Q: The site mixes greasy helical surfaces with charged and polar side chains. How can a small helical binder cover the first without stranding the second away from water?

A: That is the problem posed by this target, the RNA polymerase sigma factor SigS from Odoribacteraceae, or possibly one domain of it. All structures and binding effects here are computed, not measured.

Q: The target is: MGSQPITSFWGQDENKVFRYLYNKYAATLRYFSAKYLDNDDTIEDVIQDAFVNLWEKRDEFTSENAIKAYLYKTVRSLSVDVIRRKDIVNRYAKKIIMEEDDREFFLENIIESEVFQMIQTVFNELTPACKEVYQLSLQGKSHEEISRLLNISVNTVKKHKNNANHYMRQRLKHVLAFLVYI

The starting 65-residue minibinder is: MTIKEQIRVAFRRIFAALAQILEMEMNGDDDDEKRERLIEKIFKNFYKIKELQEEARRESRRRRR

Co-folded model of the target and the binder:
């Protein structure tokens, strides 16, 4: 019985790896596709098609970085195909895509999508109490106002805000490391 | 200014604030108040982008009719 080396990236349970990739990247890719398309159902179809294409070609990939690059390129191609396929009333979108078919626009949209998702992740990791205090603080509410609105002590407000600031500072260092590395 | 242009402006503000924080880290600047204001600027613009995205979705639905 002939055998081929199984690549280490997919090699145990391909469906488990596929679900992991989908859970990890789908939200970021939806945000990326939204730079091209403005209909949520169409965006969802593009994302699903991109992951179907990944599954069909899975044996070609031996690293997650290669898969990530493939997914971005595929989502862009499918999004542009949607624009081209529609008989064009929206010339603005078509002109933009045709004239900006270059690496800089593509790379900028990737970076923005990655950074936006990282910031959202950092915020979502806060406890609900810290999130609520921080949101009110961003609106300009004083500690005393927040204390009254949430019916908690001023010392508790200060504690939540300090915890949120410390956490965000530490976690944003990872966003900065990403920007330097790329 | 279109909604998409406003989103790009908000991203530029986020990147500028991140760059300033990075510069503070590289220089050993320990001005905590400045750093906190930069973090707040990042999240204010993050929320602005979410608001603009929702507005764009509402406009897209109106145009289909």

Replaced residues are the binder's, and the partners named for them are the target's. The first mutant has R8Q and I49D. R8 forms salt bridges with E108 and E112 and a hydrogen bond with N109, while I49 rests on F116. What happens?

A: The modelled interaction gets much weaker, so the starting design remains the current lead. Q8 finds no steady partner. D49 hydrogen-bonds to Y31 but puts a charge against F116, which is probably costly, though the replacements are not separated.

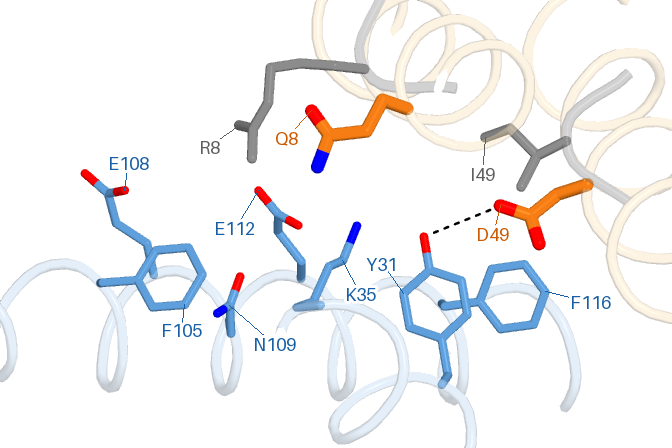
I49D and R8Q near target Y31, E108, E112 and F116, with old side chains gray, new ones orange and target residues blue. Here and below, any dashes link polar atoms that lie close in one sampled model; the text goes by what most predictions agree on, which may be fewer bonds.

Q: Next come I21L and Y47N. I21 touches L176, and Y47 lies against F123, Q135 and L138, hydrogen-bonding to Q135.

A: This is expected to be a stronger binder and becomes the current lead, with both replacements carried forward. L21 still meets L176, and N47 keeps only the hydrogen bond. The contacts do not explain the gain.

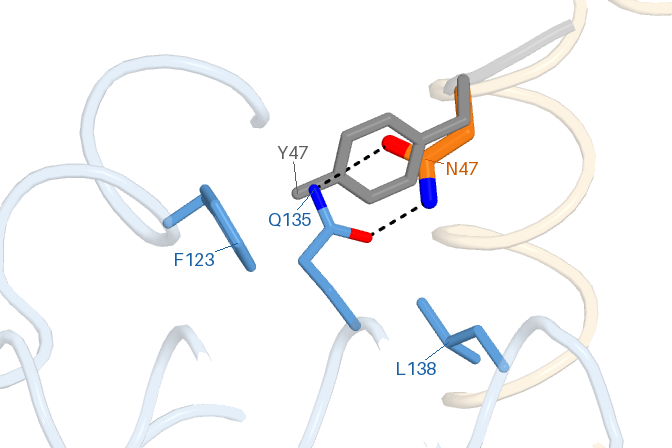
Y47N beside target F123, Q135 and L138.

Q: What about I39Y with E40F? I39 sits on R169 and L172, while E40 touches Y134 and L138 and pairs with K161.

A: The modelled interaction is essentially unchanged, and the current lead stays. Y39 adds Y134, N165, M168 and a hydrogen bond to R169's backbone. F40 meets Y134 and S137 but cannot form the salt bridge. Gains and losses may cancel.

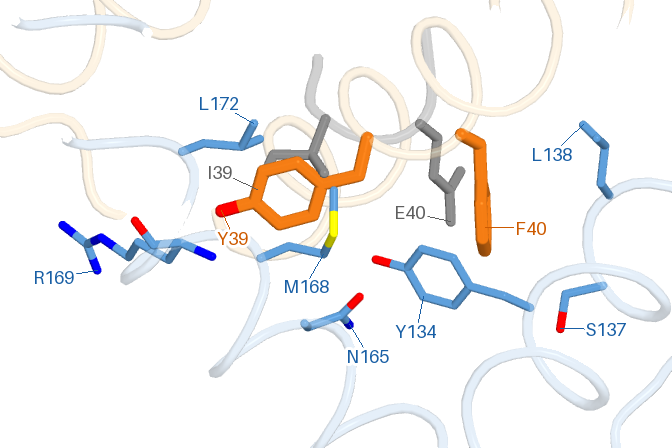
I39Y and E40F among target Y134, S137, M168, R169 and L172.

Q: And L18W with F46N? L18 nestles against V175, L176 and L179, and F46 covers F116, I119 and Q120.

A: A much weaker binder is expected, and the pair is dropped. No reliable placement on the target emerges, so new contacts cannot be read. Tryptophan may be too bulky, or asparagine too small and polar for its greasy patch.

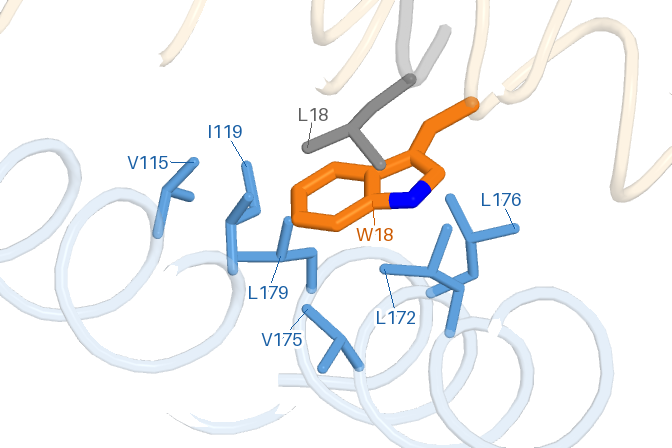
L18W beside target V175, L176 and L179.

Q: Take L21Q and N47F, where L21 touches L176 and N47 hydrogen-bonds to Q135.

A: Predicted binding holds about level, so neither is kept. Q21 still reaches L176, and F47 trades the hydrogen bond for packing against F123, Q135 and L138. Position 47 seems to accept either kind of contact.

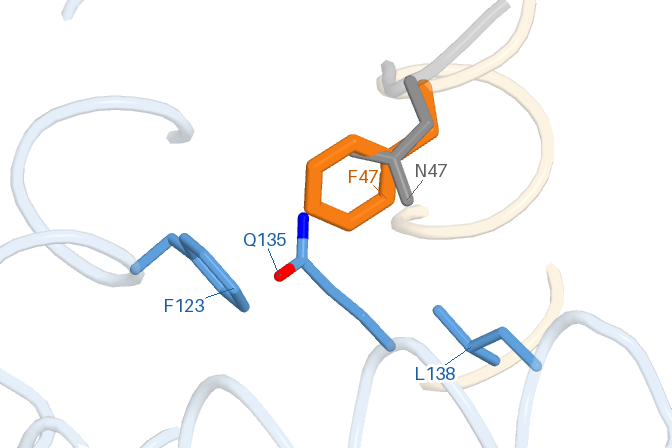
N47F near target F123, Q135 and L138.

Q: How do I39V and F43A fare? I39 meets R169 and L172, and F43 spans I119, F123, Y134, L138 and M168.

A: The modelled interaction hardly changes, leaving the current lead in place. A43 retains F123, Y134 and L138, while V39 adds M168. Binder I42 picks up L172 and binder F46 picks up F123, so neighbors may compensate for the missing ring.

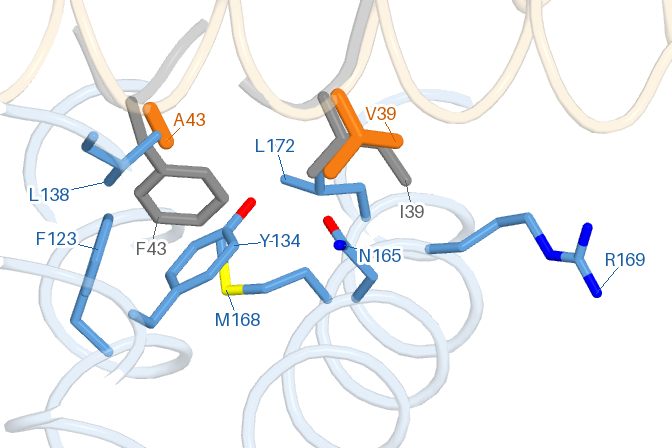
F43A and I39V near target F123, Y134, L138, M168 and L172.

Q: Now L22N and R35K. L22 lies on L176 and V180, and R35 presses against the like-charged R169.

A: Expected binding is similar, and neither replacement is adopted. N22 keeps L176 but loses V180, apparently a dispensable contact. K35 leaves a positive charge beside R169.

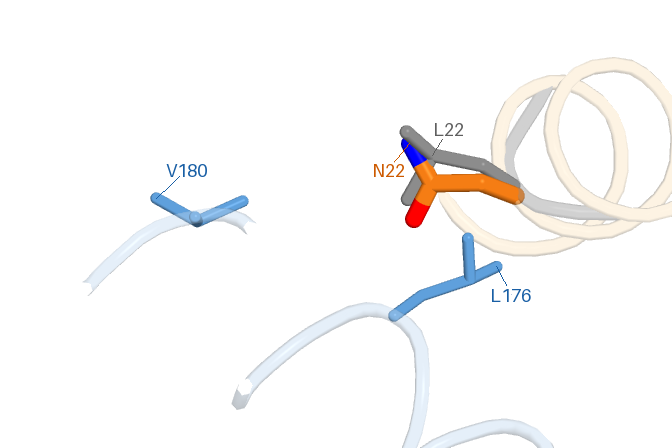
L22N beside target L176 and V180.

Q: Consider F15E with I42M. F15 contacts I111, E112 and V115, and I42 contacts I119.

A: There is little predicted difference, so the current lead stands. E15 has no lasting contact, while M42 reaches both I119 and L172. The longer side chain may offset the lost ring, or that ring may contribute little.

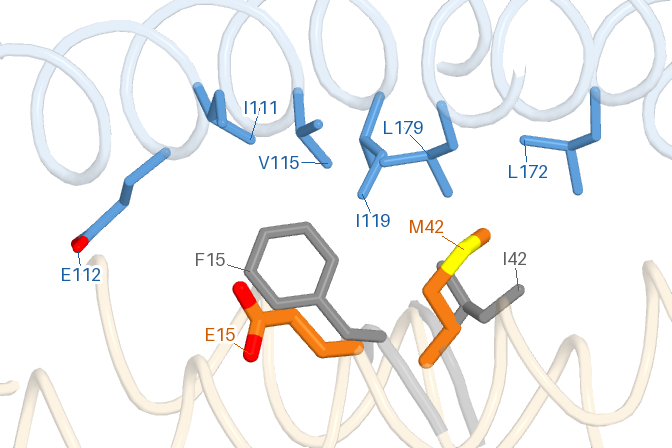
F15E and I42M near target I111, E112, V115, I119 and L172.

Q: What of R8Y and Q53Y? Here R8 bonds to N109 and pairs with E112, and Q53 leans on Y31.

A: The modelled interaction gets weaker, and both are set aside. Y8 makes no consistent contact, while Y53 touches Y31 and A34. Either the loss of arginine's bonds or an awkward fit of a new ring could be responsible.

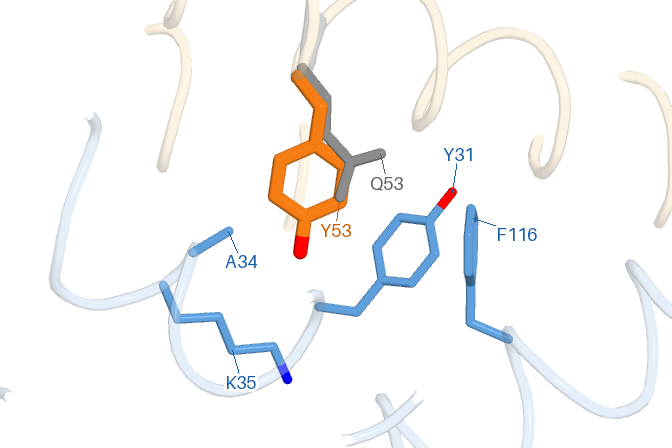
Q53Y beside target Y31 and A34.

Q: Another mutant has L18F and R57H. L18 sits against V175, L176 and L179, and R57 forms a salt bridge with D40.

A: It is expected to bind about as well as the current lead, which stays. F18 keeps those partners and adds I119 and L172, while H57 only grazes D40. This hydrophobic patch evidently has room for a phenyl ring, whose packing may balance the lost bridge.

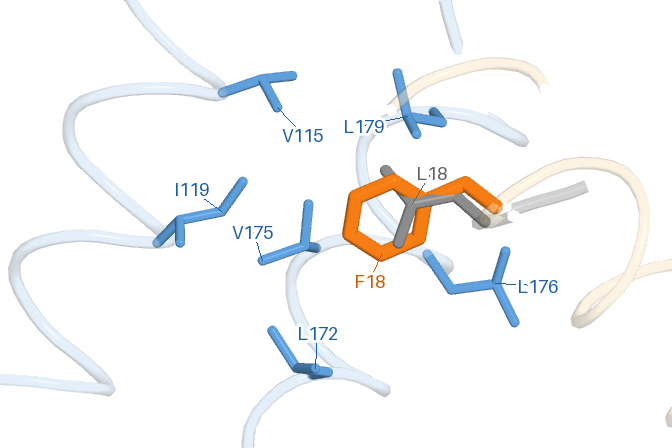
L18F among target I119, L172, V175, L176 and L179.

Q: And F46M with S60Y? F46 lies across F116, I119 and Q120, and S60 hydrogen-bonds to D38 in a target loop.

A: The modelled interaction stays comparable, and neither is retained. M46 covers the same residues, suggesting that a flexible hydrophobic chain can stand in for the ring. Y60 touches D38 without the hydrogen bond.

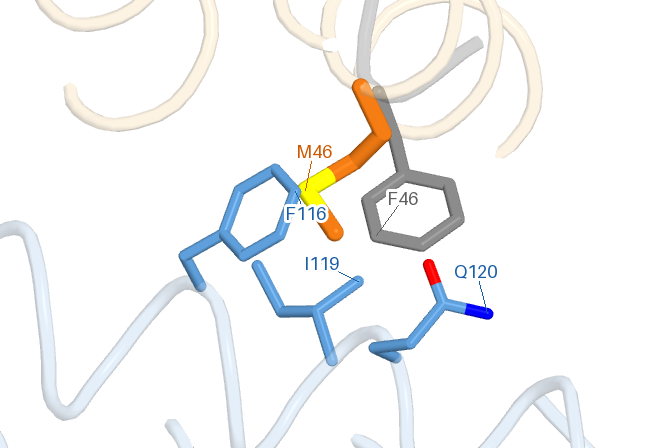
F46M against target F116, I119 and Q120.

Q: Then R35W and E36I. R35 sits close to R169, and E36 hydrogen-bonds to N165.

A: No real change in binding is predicted, so the current lead remains. W35 lies along N165, H166 and R169, while I36 merely touches N165. Relief of charge repulsion may be offset by the lost hydrogen bond.

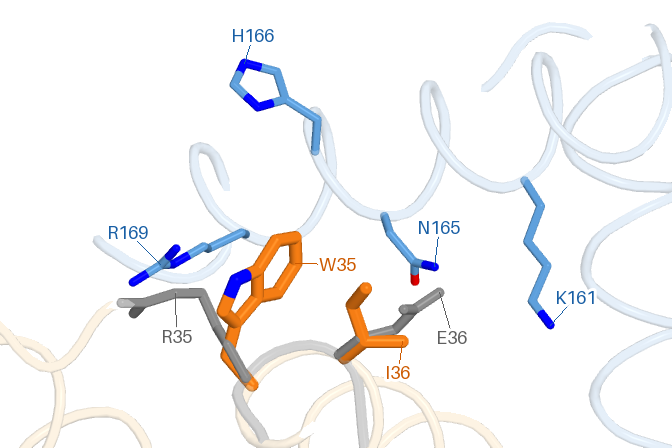
R35W and E36I near target N165, H166 and R169.

Q: What follows from R8S and K50V? R8 engages N109 and E112, and K50 hydrogen-bonds to Q120.

A: The modelled interaction gets stronger, and this mutant becomes the current lead with both replacements. Yet S8 has no steady partner and V50 only brushes F116. Elsewhere, binder K4 gains a salt bridge with D38, while binder F11 moves onto V115 and binder F15 onto L179, each giving up other contacts. Shorter side chains may let the helices settle differently. Losing R8's bonds is therefore unlikely to explain the earlier setbacks by itself.

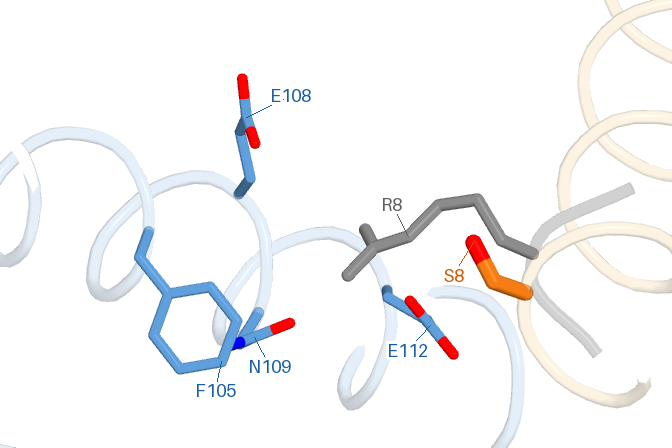
R8S near target E108, N109 and E112.

Q: From there, take V50D and R57N. V50 skims F116, and R57 rests on D40.

A: This is expected to be a much weaker binder and is discarded. N57 hydrogen-bonds to D40's side chain and backbone, while D50 stays at the fringe of F116. As with I49D, a carboxylate near that ring is a plausible cause, though it is not isolated.

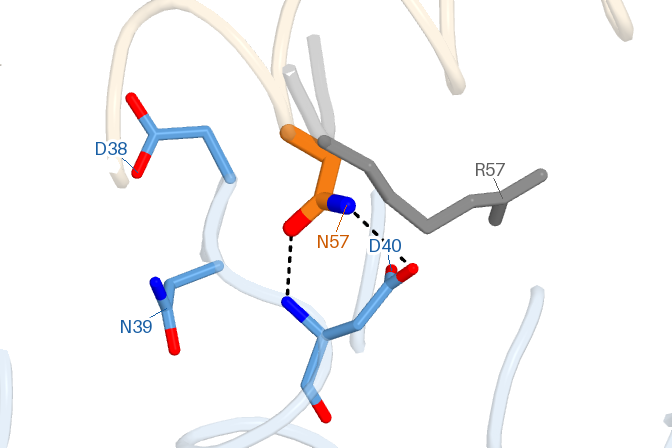
R57N beside target D38, N39 and D40.

Q: How about N47M and I49M? N47 bonds to Q135, and I49 touches F116.

A: Predicted binding is much the same, so the current lead is kept. M47 lies against Q135 and L138, and M49 against E112 and F116. Unlike aspartate, methionine preserves the nonpolar character of position 49, which probably suits F116.

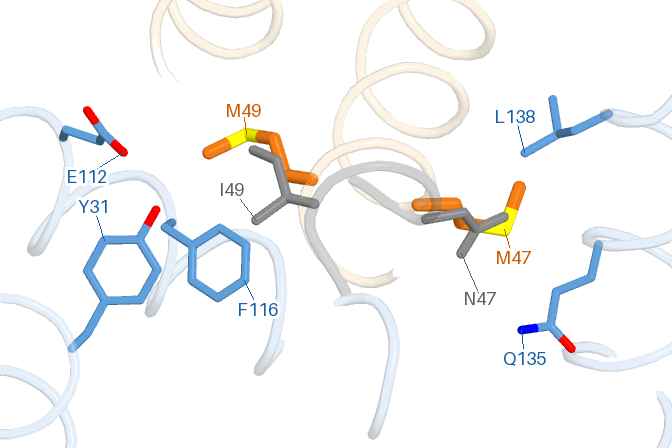
I49M and N47M near target E112, F116, Q135 and L138.

Q: And F11K with F46Y? F11 contacts E112 and V115, while F46 covers F116, I119 and Q120.

A: The modelled interaction gets much weaker, and neither is kept. The binder shifts, leaving K11 against F116 and Y46 touching only I119, and binder K4 loses its bonds to A34 and D38. Burying either a charge or a hydroxyl on this greasy surface could be the reason.

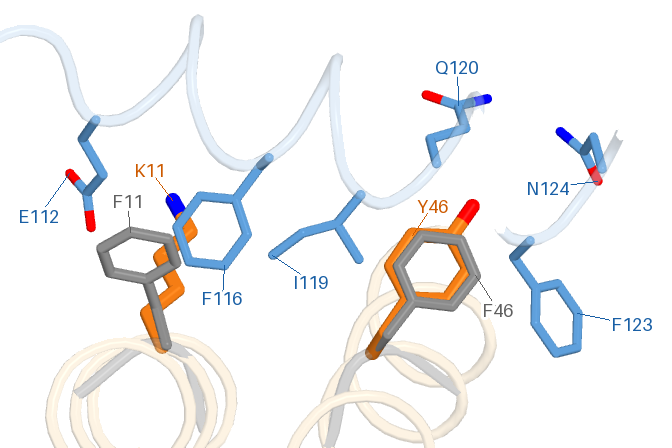
F46Y and F11K near target E112, F116, I119 and Q120, with the old binder laid onto the new pose.

Q: Which design comes out best overall?

A: The one carrying R8S, I21L, Y47N and K50V. It has a confidently modelled interface and is expected to be a much stronger binder than the start.

Its sequence is: MTIKEQISVAFRRIFAALAQLLEMEMNGDDDDEKRERLIEKIFKNFNKIVELQEEARRESRRRRR

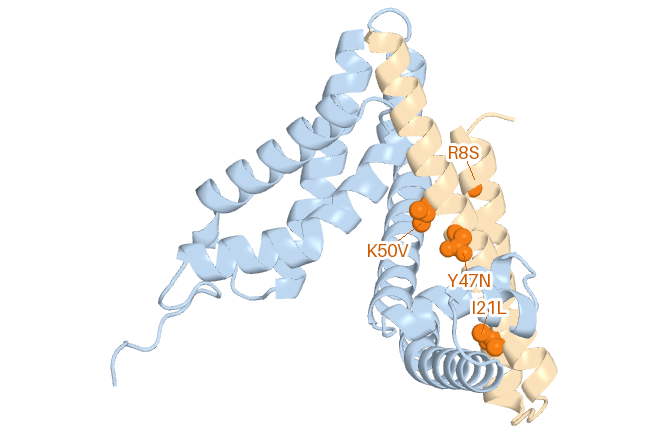
The whole final complex, with the target pale blue, the binder pale orange and side chains that differ from the start as orange spheres.

Q: So what does this target want from a binder?

A: The predictions favor a hydrophobic core. That means phenylalanine at binder position 11 against target V115, leucine or phenylalanine at 18 against target V175, L176 and L179, phenylalanine or methionine at 46 over target F116 and I119, and isoleucine or methionine at 49 beside target F116. Binder positions 39, 42 and 43 extend the core toward target F123, M168 and L172 and tolerate some variation in size.

Around it, the best design pairs binder K4, D32 and R61 with target D38, R169 and D40 respectively, and binder N47 with target Q135. The predictions also favor the small pair S8 and V50 on the binder, while its positions 15, 22, 35 and 36 look forgiving.

They disfavor mutants that bring charged or more polar groups near target F116 through binder positions 11, 46, 49 or 50, and possibly tryptophan at 18 or tyrosine at 8 or 53. Because replacements come in pairs, each of these preferences is an inference, and extra contacts alone do not promise stronger predicted binding.